User: The starting design is a 65-residue minibinder against 2-phospho-L-lactate guanylyltransferase from an Acidimicrobiaceae bacterium.

Target: MNEMTAVLIPIKSFNEAKERLSETLDKSERSILMQKMAETVISSSGSLSIWVVCDDDEVASWAESKNVSVIKVEKPGLNNAVEKGVNTLEEAGFSKVIIAHADLPNADDLQKCANFKGVTVVQDHKGDGTPVLVIPTGKGFRFSYGPNSFTAHILEAQRLGLPYRQLFDPKLSFDVDEPEDLKFIDY

Starting design: QKLSKKEKRKLLIRAYEEVSNIIFVIAQMKPDSEEEKEEQKKMLKKFQKLYRKLFKKIFEVDKQQ

Predicted starting complex, target first:
Amino acid sequence: MNEMTAVLIPIKSFNEAKERLSETLDKSERSILMQKMAETVISSSGSLSIWVVCDDDEVASWAESKNVSVIKVEKPGLNNAVEKGVNTLEEAGFSKVIIAHADLPNADDLQKCANFKGVTVVQDHKGDGTPVLVIPTGKGFRFSYGPNSFTAHILEAQRLGLPYRQLFDPKLSFDVDEPEDLKFIDY
Amino acid sequence: QKLSKKEKRKLLIRAYEEVSNIIFVIAQMKPDSEEEKEEQKKMLKKFQKLYRKLFKKIFEVDKQQ
Repeated sequence: MNEMTAVLIPIKSFNEAKERLSETLDKSERSILMQKMAETVISSSGSLSIWVVCDDDEVASWAESKNVSVIKVEKPGLNNAVEKGVNTLEEAGFSKVIIAHADLPNADDLQKCANFKGVTVVQDHKGDGTPVLVIPTGKGFRFSYGPNSFTAHILEAQRLGLPYRQLFDPKLSFDVDEPEDLKFIDY
Repeated sequence: QKLSKKEKRKLLIRAYEEVSNIIFVIAQMKPDSEEEKEEQKKMLKKFQKLYRKLFKKIFEVDKQQ
């Protein structure tokens, strides 16, 4: 099968993100951190086609300045953004999508995530979320970002009868959500 | 006997994988009552705490020179 792979990075906002960090980092510091993490995820994508999906004009302008493609959505919400983004990428001819969160400050080598023919799921360091998900397009995969999303996405691969695997990668598992997480950033 | 850095990391990764499997089993259970749902939450929290501890140990090993 001919595999055209893209990276899809949903980004909500740089200025309003990570409210749980607000007692540790002010608004400007959070914005700088979020941009730096997103830049790291872009850099970890290698030569793959990179697409940002967002509903925020500032994020869209920022992504354009990084020479990555932009998918602007009207309706808010992570699941909606990812669904719209994946559908857009399928229409553009991509047969596989690496969906990576923007808050992975230690990310590298996203290309290796696509080495498996089926679904690849990375579990976050808390044992709950899905910081990286790789899916084939055109299979009707339903996204369930939120609590227990790692489990939900594996069950979805099973529902569709798709081959699936978990990838164990501490760098890709590490997302920043709480003040304690800041000490594990490898800058 | 002292484990090498590589051997320690390998054991930590294996433990990490096994705890991930336990979390998956617990999370997919379909509780029939509020009592069972609360038990499921407690079990998940316990193994998720262990999972985070294992992550921190792997990070510490990876930061050693």

How does it sit?

Advisor: All structures and outcomes here are computed predictions, not measurements. Residues numbered above 100 in this discussion are the target's; the rest are the binder's.

Two binder helices form the interface. On helix 1, Y16 and E17 lie against F168, S20 hydrogen-bonds to Q123 and Q166, and F24, A27 and Q28 cover the target helix bearing T151, I154 and L155. On helix 2, Q48, Y51 and R52 meet the loop from Q123 to G127. Further along, F55, I58 and F59 cover P170, F174 and F184, while K56 and K63 form salt bridges with E180 and D186.

Each mutant is compared with its parent, the best design so far.

User: What do E17V, F24M, Q48W and R52A do together?

Advisor: They are predicted to weaken binding greatly, so the parent stays. The original residues touch F168, the T151 helix, G127 and K126, respectively. The mutant cannot be placed reliably on the target, leaving no new contacts to show which replacement is responsible.

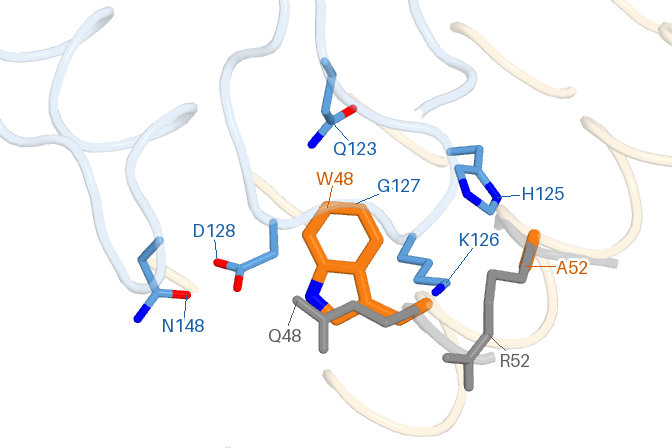
Q48W and R52A near target K126, G127 and D128, with old side chains gray, new ones orange and target residues blue. Dashes in these pictures mark polar contacts in a single prediction; the description keeps to bonds found in a majority of the models.

User: And Y16L alone?

Advisor: The modelled interaction gets stronger, and this mutant becomes the parent. Tyrosine rests on F168, whereas leucine has no consistent partner. Elsewhere, Y51 gains K126, F55 gains S173, and K63 trades its D186 salt bridge for a hydrogen bond to the K183 backbone. The local contacts do not explain the gain.

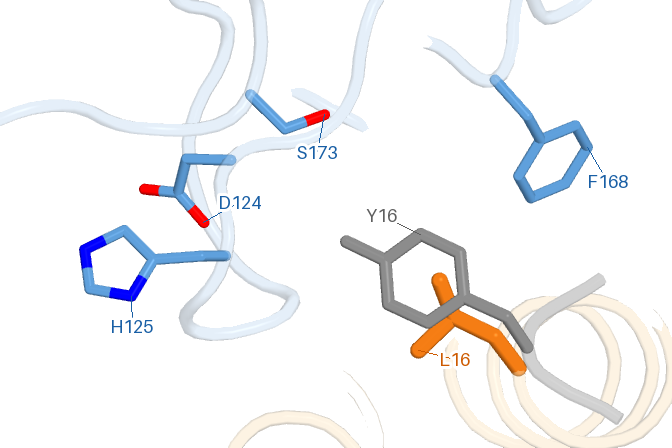
Y16L with target H125 and F168.

User: What about I13M, E17Q, A27V and Q48K?

Advisor: This set is predicted to improve binding and is carried forward. M13 reaches F168, Q17 adds a hydrogen bond to Q166, and V27 touches N148 as well as T151. Position 48 gives up the G127 backbone for a salt bridge with D128 and a hydrogen bond to N148. Pairing lysine with an acidic residue plausibly helps, but no replacement is isolated.

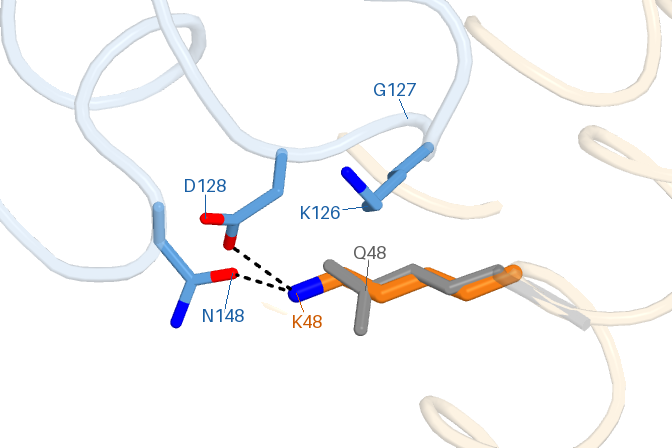
Q48K with target G127, D128 and N148.

User: How do Q17L, V27T, K48R and I58V fare?

Advisor: The mutant is inferior by the score and is dropped. L17 cannot hydrogen-bond to Q166 through its side chain, and T27 bonds to T151 but leaves N148. R48 keeps the lysine's partners and adds G127, while V58 settles against P170. Y51 loses a bond to the D124 backbone. The losses may outweigh the additions.

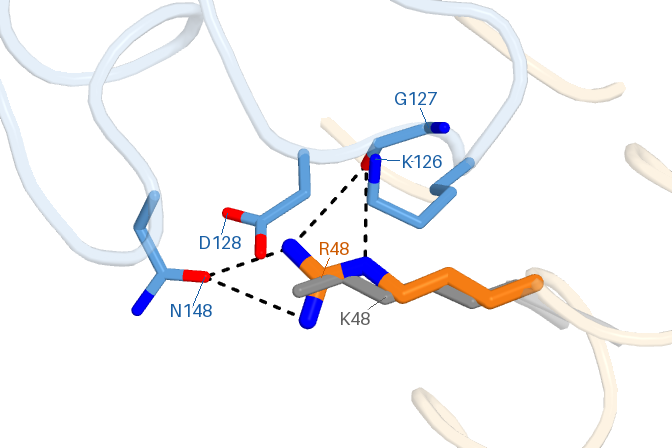
K48R beside target G127, D128 and N148.

User: What happens with R9N, Q17E, V27S and K56E?

Advisor: This mutant is predicted to bind worse, so the parent stands. Position 9 has little contact either way. E17 loses the Q166 hydrogen bond, and the smaller S27 bonds to T151 but loses N148. E56 still touches F184, but its reversed charge cannot pair with E180. Any of these losses could contribute.

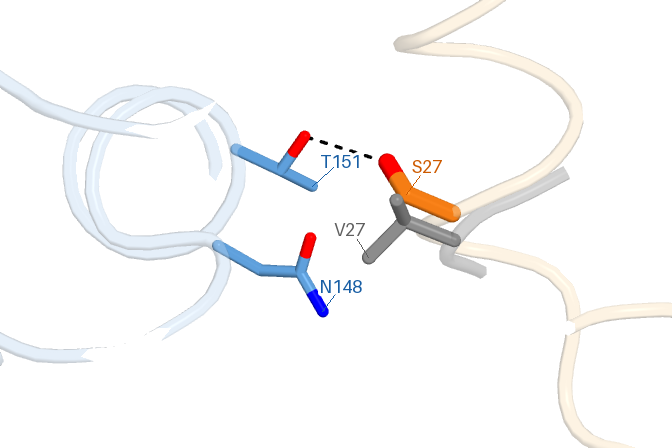
V27S with target N148 and T151.

User: And V27A with Q28F?

Advisor: The modelled interaction gets much weaker, and neither is kept. A27 retains T151 but falls short of N148. F28 touches L155 as glutamine does, while F24 loses L155 and Q17 loses its Q166 bond. Shrinking one side chain and enlarging its neighbour may unsettle helix 1.

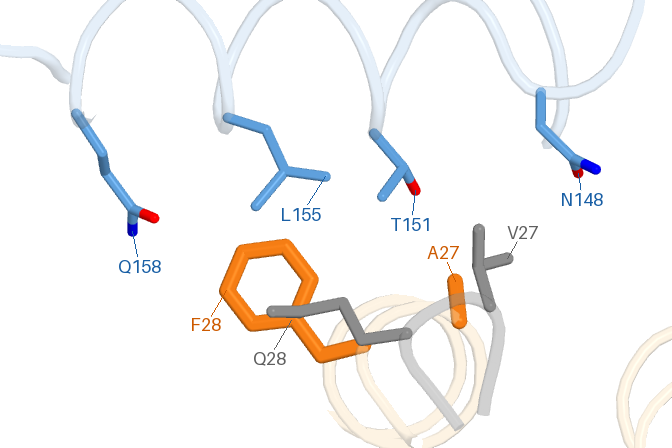
V27A and Q28F with target N148, T151 and L155.

User: What about Q28L with F59L?

Advisor: Predicted binding is about the same, and the parent remains. L28 still meets L155, and L59 covers F174 and F184 as phenylalanine does. Leucine appears adequate at both sites, at least in combination.

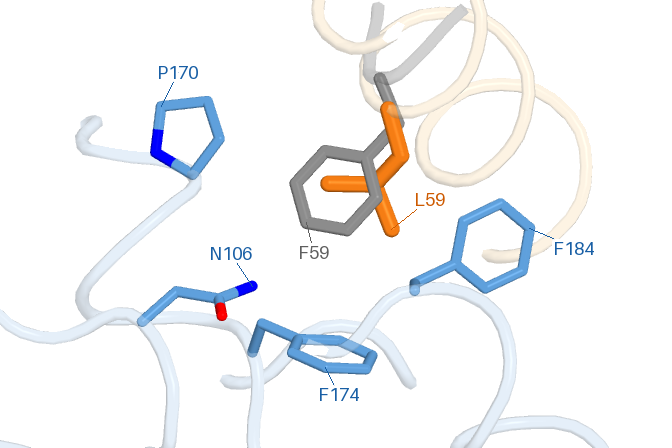
F59L with target F174 and F184.

User: How does Q17R with R52K compare?

Advisor: It is roughly level by the score and is not adopted. R17 keeps F168 but loses the Q166 bond. R52 pairs with E180 and D181 while lying close to the positive K126; K52 pairs with E178 instead. Relief from that repulsion might offset the lost contacts.

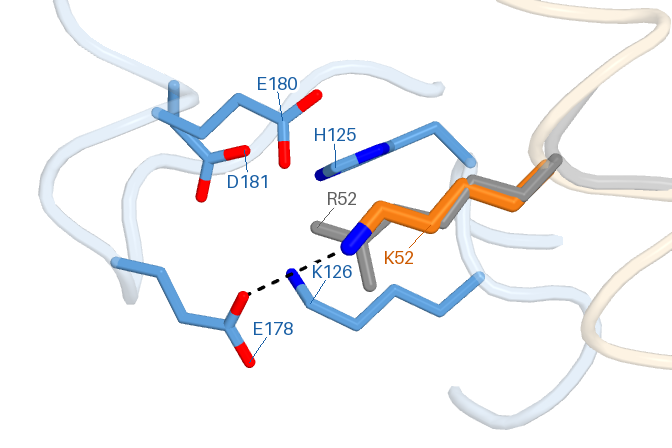
R52K with target K126, E178, E180 and D181.

User: What do Y51T, F59L, D62Y and K63F do?

Advisor: They are predicted to impair binding severely and are discarded. Y51 lies along the target loop, hydrogen-bonding to Q123 and the D124 backbone; the short T51 reaches only K126 and G127. L59 keeps its partners, Y62 gains P170 and K171, and F63 merely grazes N106. Losing tyrosine is a plausible cause, though this mutant cannot separate it from the others.

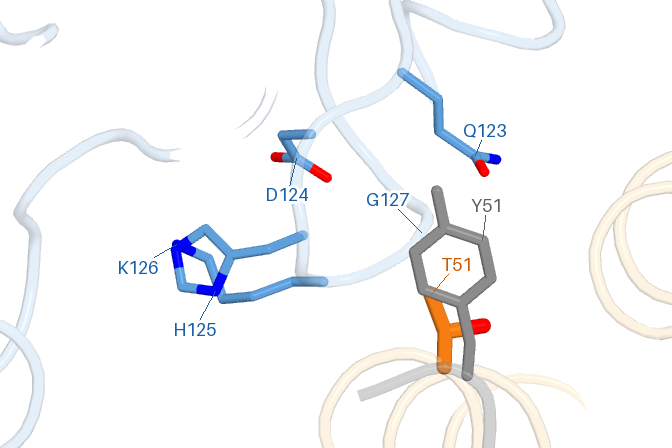
Y51T beside the target loop from Q123 to G127.

User: And E60F?

Advisor: The modelled interaction is essentially unchanged, so E60 stays. Neither side chain at this helix 2 position engages the target consistently, which probably leaves the added ring nothing to contribute.

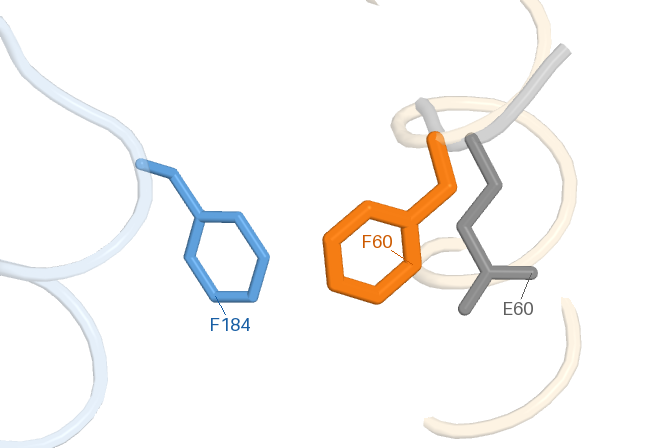
E60F with target F184.

User: What does Y51V do alone?

Advisor: It is predicted to bind far worse and is rejected. Valine touches only G127, giving up the Q123 and D124 hydrogen bonds and most of the loop packing. This single replacement shows that the prediction depends heavily on position 51, probably because the loop needs tyrosine's reach and broad ring.

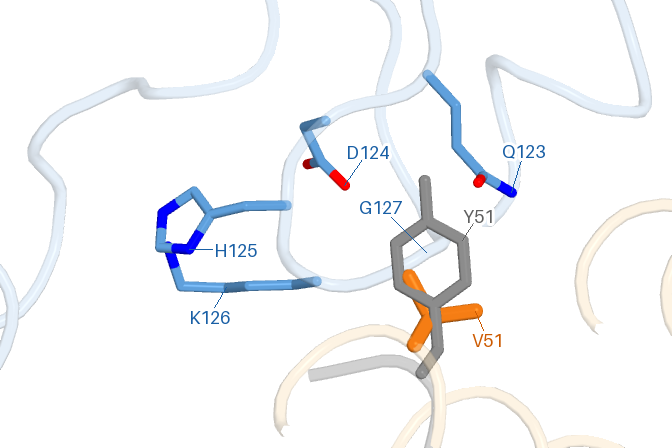
Y51V with target Q123, D124, H125 and G127.

User: How about K48P?

Advisor: Proline is predicted to weaken binding, so lysine stays. The D128 salt bridge and N148 hydrogen bond disappear, leaving only a glancing contact with K126. Proline also lacks a backbone amide hydrogen and may disturb helix 2.

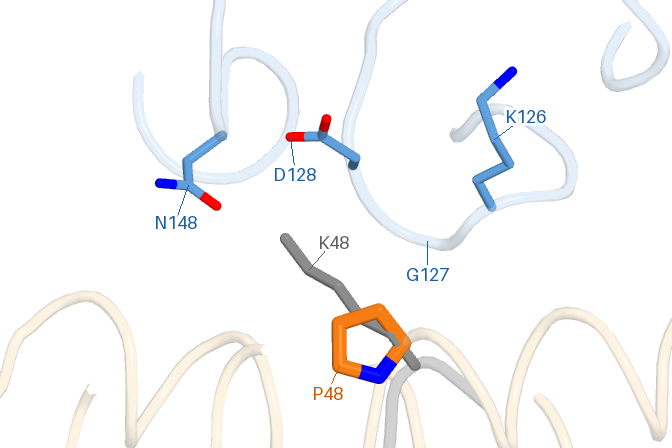
K48P with target K126, D128 and N148.

User: And Q17E with Y51F?

Advisor: The pair is inferior by the score and is not kept. F51 still lies against Q123, H125 and G127, but without the hydroxyl it bonds to neither Q123 nor D124. E17 keeps F168 and loses the Q166 bond. Hydrogen bonding seems to matter, although the cost cannot be divided between the two sites.

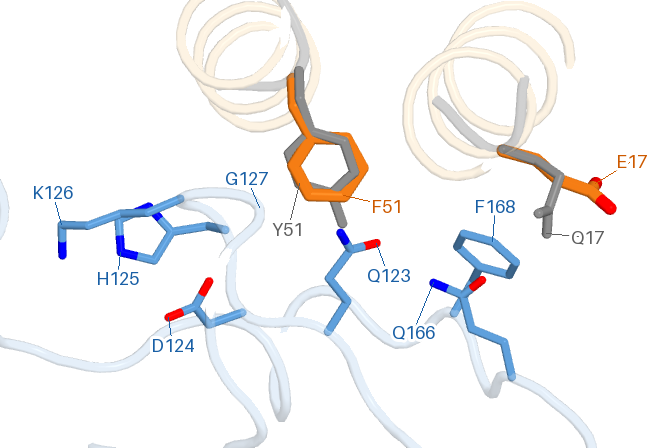
Y51F and Q17E with target Q123, D124, Q166 and F168.

User: What comes of S20L with D62L?

Advisor: The modelled interaction gets far weaker, and the parent holds. L20 replaces serine's Q123 hydrogen bond with packing against Q123 and F150, and Y51 loses its D124 bond. Position 62 only brushes P170 either way. A bulky nonpolar group may fit poorly in serine's polar site, though S20L is not tested alone.

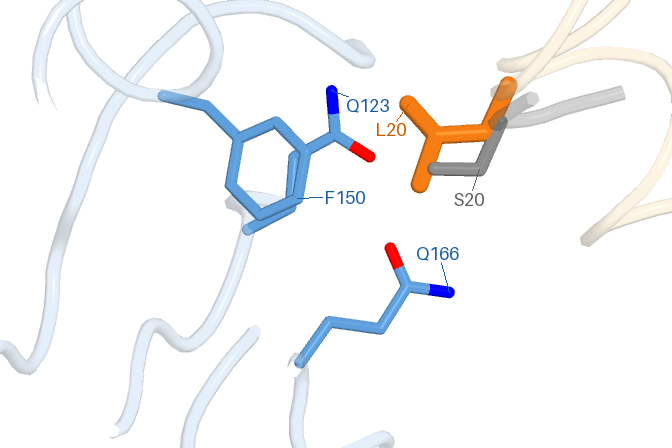
S20L with target Q123, F150 and Q166.

User: What about F55A with K56I?

Advisor: This mutant is predicted to bind better and becomes the parent. A55 keeps H125 and F174, loses P170 and S173, and gains F168. I56 gives up the E180 salt bridge but touches F174 as well as F184. R52 also gains a hydrogen bond to H125, and I58 reaches F168. Alanine may let helix 2 settle while isoleucine suits the aromatic patch, but the credit belongs to the pair.

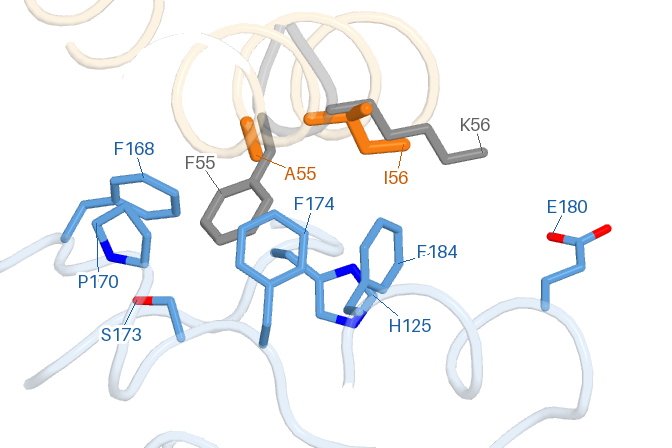
F55A and K56I with target H125, F168, F174 and F184.

User: And L16M with K48I?

Advisor: They are predicted to impair binding sharply, and neither is retained. L16 touches F168 in this parent, as does M16 in the mutant. I48 rests on G127, losing D128 and N148. The binder shifts, with F24 leaving T151 and L155 and meeting Y164. As with K48P, losing lysine's polar contacts is a likely contributor.

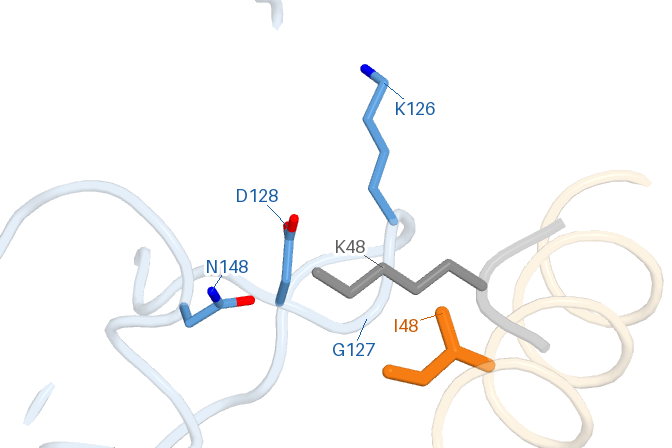
K48I with target G127, D128 and N148.

User: Which design is best overall?

Advisor: The one carrying I13M, Y16L, E17Q, A27V, Q48K, F55A and K56I. It is predicted to bind far better than the start, with a confidently modelled interface.

Final design: QKLSKKEKRKLLMRALQEVSNIIFVIVQMKPDSEEEKEEQKKMLKKFKKLYRKLAIKIFEVDKQQ

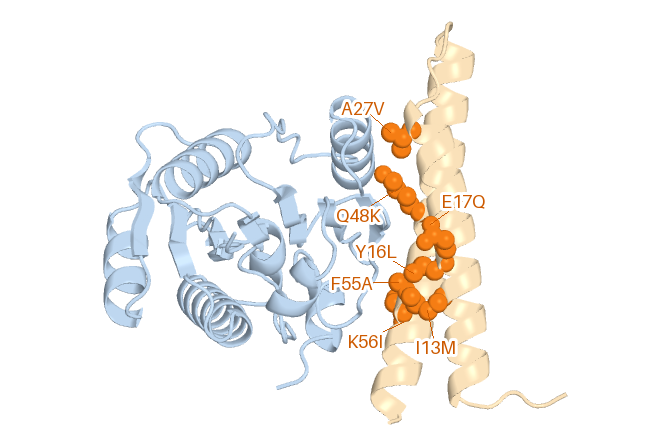
The final complex, with the target pale blue, the binder pale orange and side chains that differ from the start as orange spheres.

User: What does this target want from a binder?

Advisor: The predictions favor polar anchors on the loop from Q123 to D128. Single replacements support tyrosine at 51, which supplies a ring and hydrogen bonds, and lysine at 48, which reaches D128 and N148.

Evidence from combined replacements is less direct. On helix 1, it favors small, polar S20, glutamine at 17 for Q166, and valine at 27 for N148 and T151, with F24 on the target helix and M13 beside F168. On helix 2, it favors small A55 paired with hydrophobic I56, next to F59 on F174 and F184, while R52 meets nearby acidic residues.

Leucine is preferred to tyrosine at 16 and appears tolerated at 28 and 59, and a ring at 60 adds nothing evident. The predictions argue against short side chains at 51, proline or hydrophobic residues at 48 and, more tentatively, bulk at 20 or an aromatic ring at 28.